# Mutating a nanobody against a rust fungus hydrophobin

The starting design was a nanobody (VHH) of 121 residues, modelled against a hydrophobin from Puccinia coronata f. sp. avenae. All structures and binding effects here were computed, and none were measured. Numbering runs sequentially along each chain rather than following an antibody scheme.

Target: MQSSSFIALVALLLIQSQVAYSTFLCNDQSKIKSTVGYCMRKINTSDYIYKELRVWKKLGVEMIVMEANKAAPDLSGYTCPDTFLIVNRPVERRVCCQLPKSRATDGILMGYTETQIFQNCYARGT

Starting design: QVQLQESGGGLVQPGGSLRLSCAASGRLPKYYRMSWFRQAPGKEREFVAVAGWSGSNTFYADSVQGRFTVSRDDAKNTVYLQMNSLKPEDTAVYYCAIEEWTFKESEYKYWGQGTQVTVSS

Structure prediction before any mutation:
């Protein structure tokens, strides 16, 4: 029984470590007022095998974006887990934004220009 | 290399106004934001305001909200801080800074030399 409890405790501590490492906040009061966390990556030429993303190319989309997960229901932190893929490619950036409604959406994915991202976001580490 | 030059500081009476300028030159990134900070004697540097793009997403510290206005002239790479209803508590060296968008983290990497603002009767 003690061995089982120790293994569970160690596993729980490891899980907590992984969450803390990947968590980020959107409350930097020295930056623009951008309070919502997002995960994003640049659109890639390999993405254009999908018809929907070829449409996004015509709209000038350069970044594929999705809202970041809340780290926990009652916490203010966000996470972009390492296993999280955007159209089969890893997340590249974690950002805090106040983004306008995208004209390029597909489920939880949203397309933006680089200008829109730089105007409305600030970066939070990888 | 980026250079920042503040100007417009000086001595002013309480209730008065000043307009600060900060001109950026050198090798500027395609996208950058300019912010104002201040440091009073014996205190830590504190955020004052950041100029948002086209006026949106502009942000002010609570202590200056409603009294200070930040604006930007993109053609001149210059940011302005209009300071109205000045109080003795606003006495500080005022610095401008450029927020650099790096791969990992947005950081204030480039700073001006500062301009002194003194609010005293």
């Amino acid at each position: 029984m003690q061995s089982s409890s120790f293994i569970a405790l160690v596993a729980l501590l490891l899980i907590q470590s992984q969450v803390a490492y990947s968590t980020f906040l959107c409350n930097d009061q020295s930056k623009i007022k951008s309070t919502v966390g997002y995960c994003m990556r640049k659109i890639n030429t390999s993405d254009y095998i999908y018809k929907e993303l070829r449409v996004w190319k015509k709209l000038g989309v350069e970044m594929i974006v999705m809202e970041a997960n809340k780290a926990a229901p009652d916490l203010s932190g966000y996470t972009c887990p390492d296993t999280f893929l955007i159209v089969n490619r890893p997340v590249e950036r974690r950002v805090c934004c106040q983004l306008p409604k995208s004209r390029a959406t597909d489920g939880i994915l949203m397309g933006y220009t680089e200008t829109q991202i730089f105007q409305n976001c600030y970066a939070r580490g990888t | 290399q980026v250079q920042l030059q503040e100007s417009g500081g000086g001595l002013v009476q309480p209730g008065g106004s000043l307009r600060l300028s900060c001109a950026a030159s050198g090798r500027l990134p395609k996208y950058y934001r300019m912010s104002w900070f201040r440091q009073a004697p014996g205190k830590e540097r504190e955020f004052v305001a950041v100029a948002g793009w086209s006026g949106s997403n502009t942000f002010y510290a609570d202590s200056v909200q409603g009294r200070f206005t930040v604006s930007r002239d993109d053609a001149k790479n210059t940011v302005y801080l209009q300071m109205n209803s000045l109080k003795p508590e606003d006495t500080a060296v005022y610095y401008c800074a450029i927020e650099e968008w790096t791969f990992k983290e947005s950081e204030y990497k480039y700073w001006g030399q500062g301009t002194q603002v003194t609010v005293s009767s």

The nanobody's CDR3 lay along the target's C121–G125 stretch, with W101 nestled among target residues including M40, V95, I117 and F118. CDR1 met the target's E114–N120 helix, while CDR2 and the framework's F37 and F47 covered its Q29–K33 loop.

## Design 1: Y31→F/S106→R

Y31 in CDR1 rested on target E114, T115 and F118 and hydrogen-bonded to T115. S106 in CDR3 bonded to the target's A123 backbone. The mutant was classified as strongly affinity-reducing in the prediction, with no reliable pose. Losing the tyrosine hydroxyl or crowding the strand with arginine could each have been responsible.

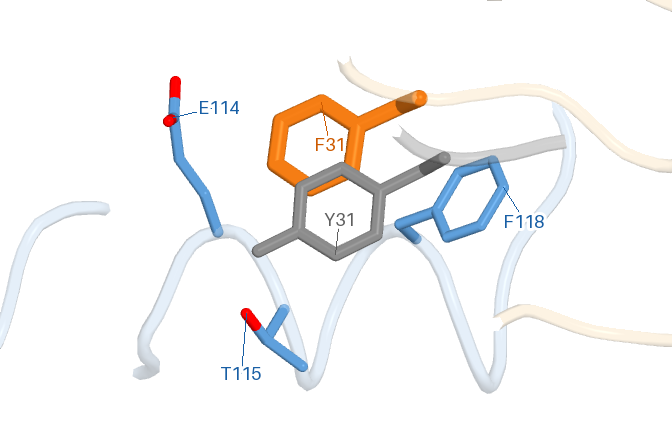
Y31→F beside target E114, T115 and F118, with the old side chain gray, the new one orange and the target's residues blue. Each close-up shows one of several predicted models, with close polar atoms joined by dashes; only those that persist from model to model count as bonds in the text.

## Design 2: Y31→G/F59→Y

This pair removed Y31's ring from the target helix and added a hydroxyl to F59, which lay against target Q29, I32 and K33 from CDR2. The predicted effect was highly unfavorable for binding. No convincing complex emerged. Glycine was the more drastic substitution, though it was not tested alone.

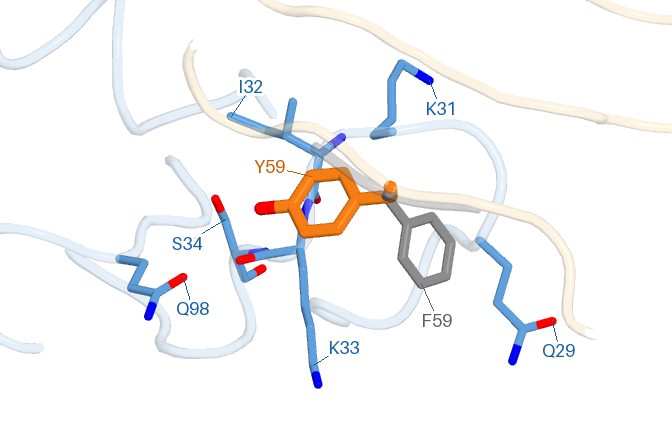
F59→Y laid onto the earlier pose, near target Q29, I32 and K33.

## Design 3: Y31→E/S106→D

Acids replaced both Y31, on the target helix, and S106, at the target's A123 backbone. The computed binding call was a large loss, and the placement became uncertain. Glutamate may have been repelled by target E114, or aspartate may have disrupted the backbone bonding.

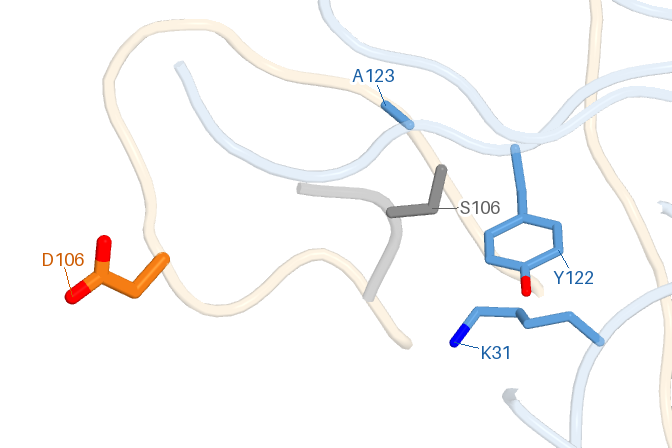
S106→D laid onto the earlier pose, near target K31, Y122 and A123.

## Design 4: V50→I

V50 in CDR2 touched target I32. Swapping in isoleucine was predicted to leave a much weaker binder, without a dependable pose. A single extra methylene had this effect, suggesting little spare room.

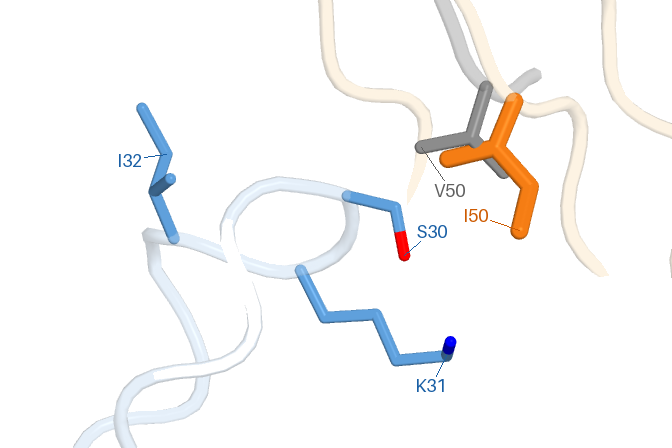
V50→I beside target S30, K31 and I32.

## Design 5: R33→L

R33 in CDR1 leaned on target I32 and hydrogen-bonded to the backbone of target F118 and C121. This mutant was predicted to be sharply affinity-reducing and could not be placed confidently. Leucine's side chain donates no hydrogen bonds, so it probably left those backbone carbonyls without a partner.

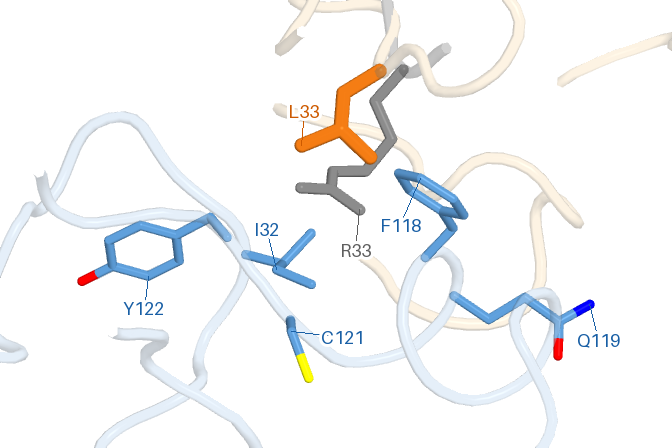
R33→L laid onto the earlier pose, near target I32, F118 and C121.

## Design 6: N57→R/E100→D

N57 in CDR2 touched target I32, while E100 in CDR3 had no steady contact. The modelled effect was favorable for binding, and this became the running best.

R57 hydrogen-bonded to target K33, S34, Q98 and N120. D100 made no lasting contact, and the nanobody's E105 lost its bond to target G125. Arginine's long reach and polar tip offered the likeliest explanation, although the mutations were not separated.

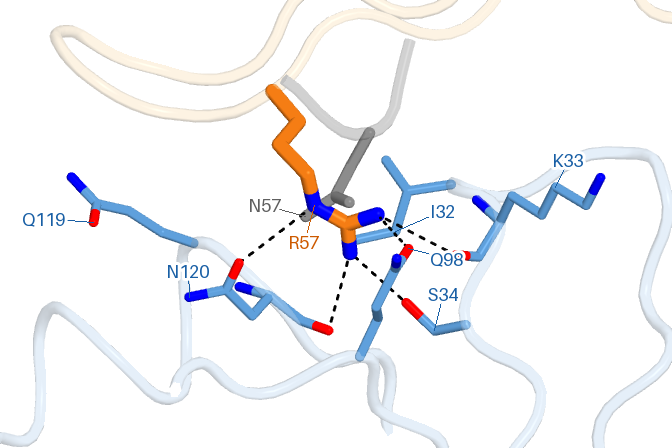
N57→R among target K33, S34, Q98 and N120.

## Design 7: S56→R/F59→Y

In the running best, CDR2's S56 contacted target Q119, and F59 covered target I32 and K33. The predicted binding call was essentially no change, so neither mutation was kept.

R56 only grazed Q119, and Y59 lay on target Q29 and K33. A salt bridge from the nanobody's K30 to target E114 appeared without evident benefit. Tyrosine's tolerance here pointed toward Y31→G as the trouble in design 2.

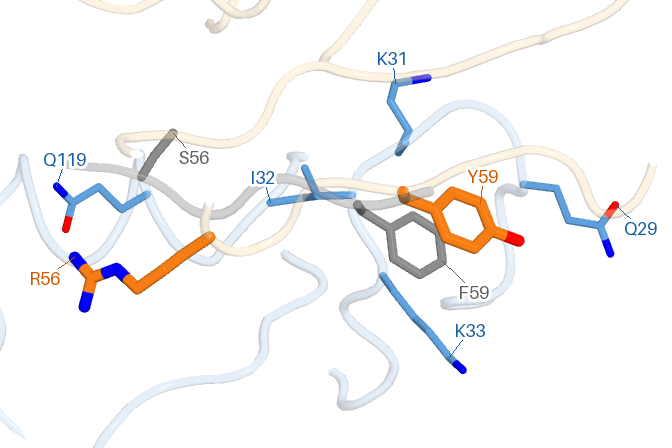
S56→R/F59→Y with target Q29, I32, K33 and Q119.

## Design 8: Y31→W/F103→I

Y31 now lay on target E114 and F118. F103 in CDR3 rested against target R93 and bonded to it through its own backbone. Swapping in this pair was predicted to weaken binding greatly, and no trustworthy pose remained. Tryptophan may have been too bulky, or branched isoleucine may have strained the loop.

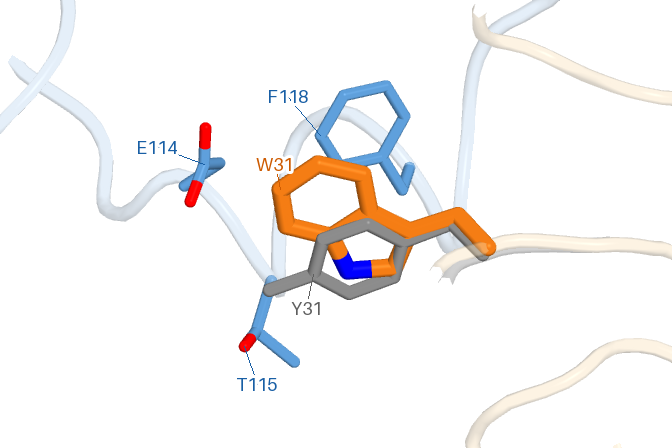
Y31→W laid onto the earlier pose, beside target E114, T115 and F118.

## Design 9: Y31→R/R33→L

Both mutated CDR1 residues had held the target's F118, Y31 by ring contact and R33 by a hydrogen bond to its backbone. The mutant was classed as severely affinity-reducing in the model, with no settled pose. R33→L had done as much alone, so little could be learned about arginine at 31.

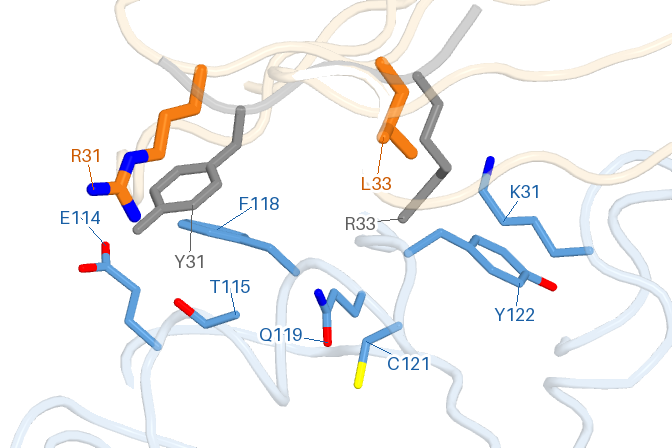
Y31→R/R33→L near target E114, T115, F118 and C121.

## Design 10: F103→G

This mutation removed the CDR3 ring that lay against target R93. Its computed effect was favorable, and it joined the running best.

G103 kept the backbone bond to R93, and the nanobody's W101 gained one too. The nanobody's S56 and E105 also bonded to the backbone of target Q119 and G125, respectively. Glycine's flexibility probably let CDR3 settle more closely.

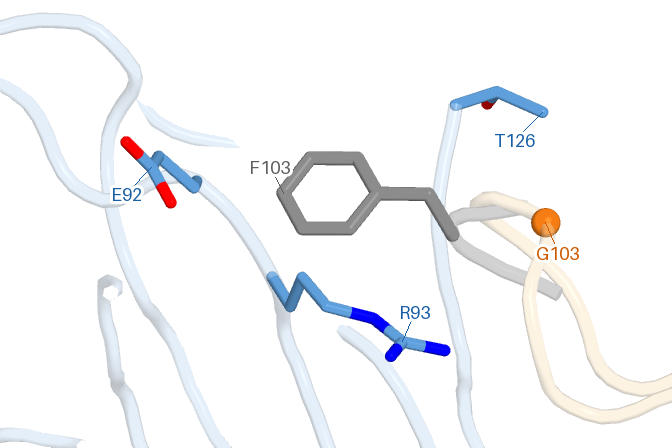
F103→G near target E92, R93 and T126.

## Design 11: G55→E/E105→D

G55 in CDR2 brushed target Q119. E105 formed a salt bridge with target R124 and bonded to target G125. The binding call was no appreciable predicted change, and the running best stood.

E55 found no steady partner, and CDR2 lost hydrogen bonds to Q119. The shorter D105 still touched R124 but lost the salt bridge and the G125 bond, suggesting these were dispensable here.

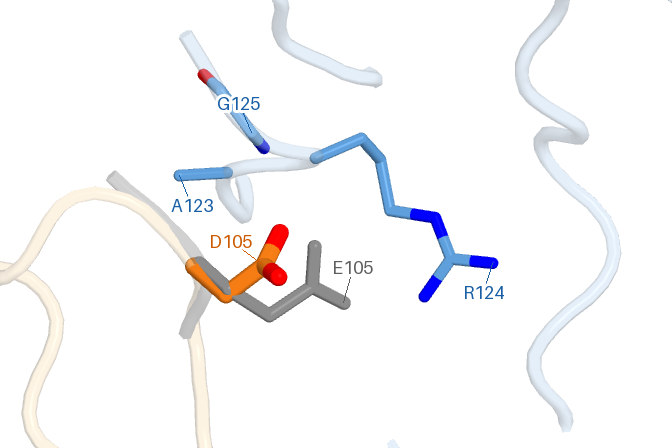
E105→D beside target A123, R124 and G125.

## Design 12: R33→K

R33 contacted target I32 and F118 and bonded to the target backbone at F118 and C121. Swapping in lysine gave a weaker predicted binder, which was set aside.

K33 retained those contacts, though a few elsewhere shifted, including the loss of the nanobody's Y108 packing against target S30. The contacts did not fully explain the decline. Arginine's broad, flat tip may have fitted the carbonyls better than lysine's amine.

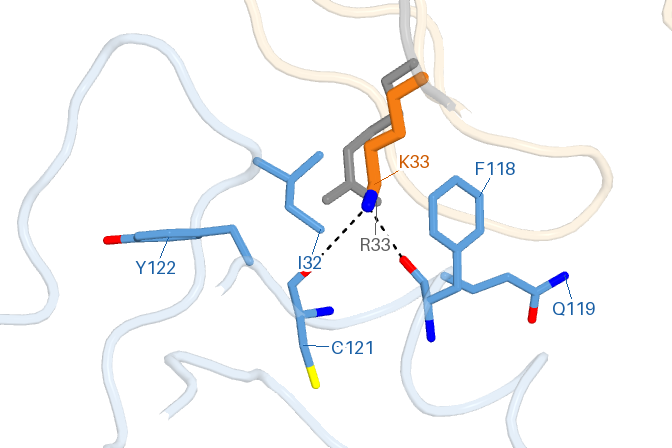
R33→K beside target I32, F118 and C121.

## Design 13: W53→Y/G55→E

W53 in CDR2 now lay on target T115 and F118, while G55 skimmed target Q119. The mutant was predicted to be affinity-enhancing and became the running best.

Y53 rested on Q119, E55 had no stable contact, and the nanobody's S54 and S56 lost their bonds to Q119. These contacts did not explain the gain. E55 had appeared in neutral design 11, hinting that the smaller ring helped, but Y53 was never tested alone.

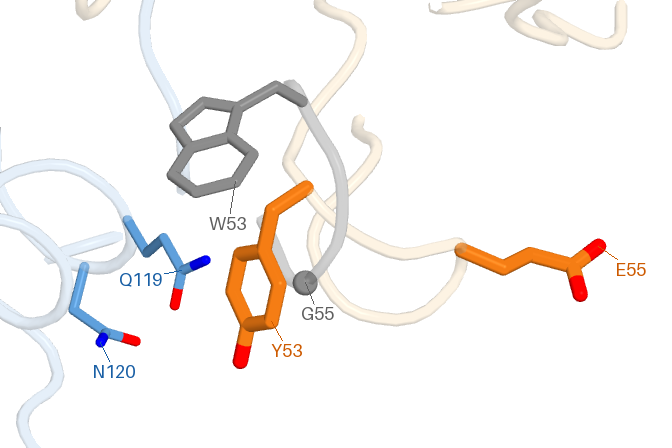
W53→Y/G55→E near target Q119 and N120, with the old binder laid onto the new pose.

## Design 14: R57→N/G103→F

Two starting residues returned, replacing R57, which bonded to target K33 and S34, and G103, whose backbone bonded to target R93. The predicted effect was very unfavorable.

N57 merely touched target I32, while F103 grazed target R93 and A123 without the backbone bond. Both positions had lost hydrogen bonds, so either or both could have contributed.

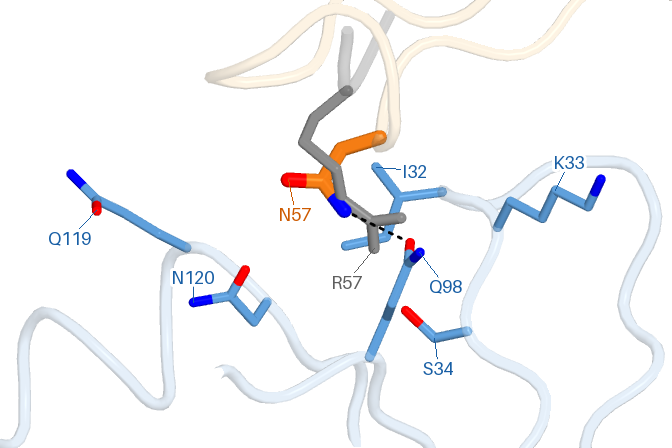
R57→N near target I32, K33 and S34.

## Design 15: K30→L/G103→D

K30 in CDR1 had only a glancing contact with target E114, and G103 held its backbone bond to target R93. The computed binding call was a loss.

L30 had no steady contact, and D103 preserved the bond. Weaker attraction to E114 or a stiffer CDR3 might have been the cause, but the contacts left this unresolved.

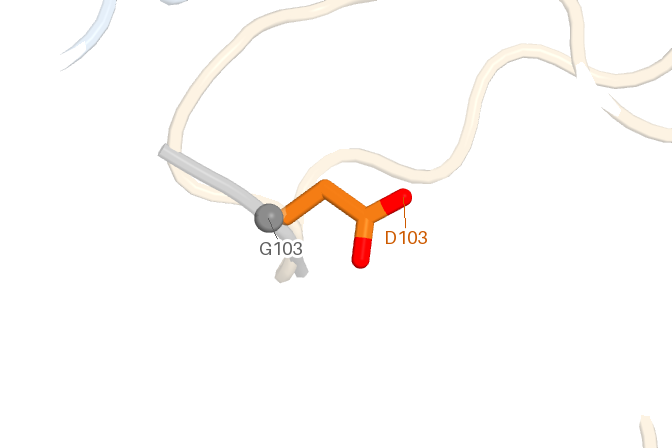
G103→D, with no target residue close enough to be drawn.

## Design 16: R57→M

R57 reached from CDR2 to hydrogen-bond with target S34 and the K33 backbone. Swapping in methionine was predicted to leave a far weaker binder, with no credible pose. Methionine is long but nonpolar, which suggested that arginine's charged, hydrogen-bonding tip mattered here.

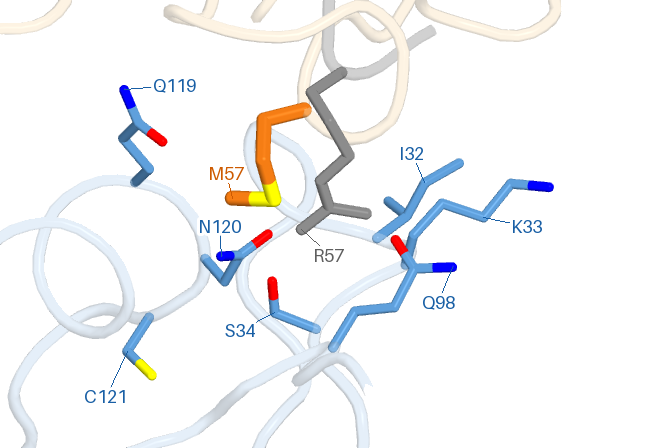
R57→M near target K33, S34, Q98 and N120.

## Design 17: Y31→D/E105→L

Y31 lay on target E114 and F118, and E105 paired with target R124. The mutant was classified as strongly affinity-reducing in the prediction, and its pose was unresolved. Aspartate gave up the ring and put an acid near E114, while leucine removed the charge facing R124. Their effects could not be separated.

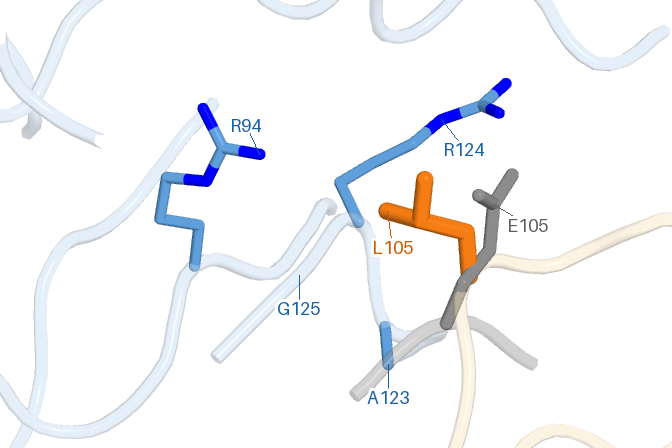
E105→L near target R94, A123, R124 and G125.

## The resulting design

The best design overall was design 13, carrying W53→Y/G55→E/N57→R/E100→D/F103→G. It was predicted to bind far better than the start, with a confidently modelled interface.

Final design: QVQLQESGGGLVQPGGSLRLSCAASGRLPKYYRMSWFRQAPGKEREFVAVAGYSESRTFYADSVQGRFTVSRDDAKNTVYLQMNSLKPEDTAVYYCAIEDWTGKESEYKYWGQGTQVTVSS

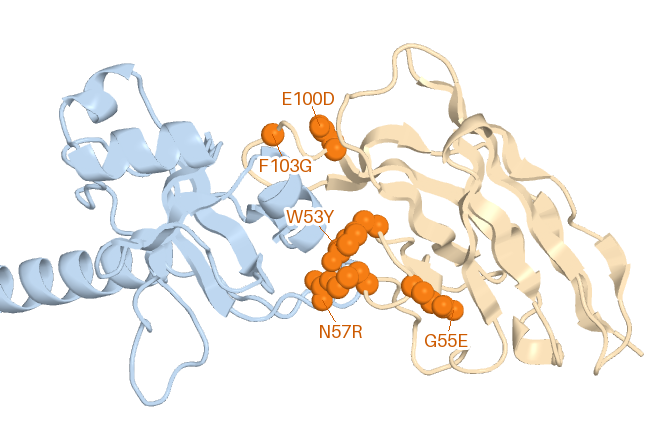
The whole final complex, with the target pale blue, the nanobody pale orange and the side chains that differ from the start as orange spheres.

## What this target wants from a binder

The predictions favored arginine at nanobody position 33, facing the target's F118 and C121 backbone, and at 57, reaching target K33 and S34. They also favored compact valine at 50 against target I32 and flexible glycine at 103 beside target R93. Tyrosine at 31 looked worth keeping, since every design replacing it fared much worse, though always alongside another mutation. Tyrosine suited position 53, and either acid appeared acceptable at 105.

The nanobody's W101 made the broadest contact, while its S106 and Y108 bonded to the target backbone. W101 and Y108 were never varied, so their importance was inferred from the structure alone. The predictions argued against nonpolar replacements for either arginine, lysine at 33, extra bulk at 50 and phenylalanine at 103.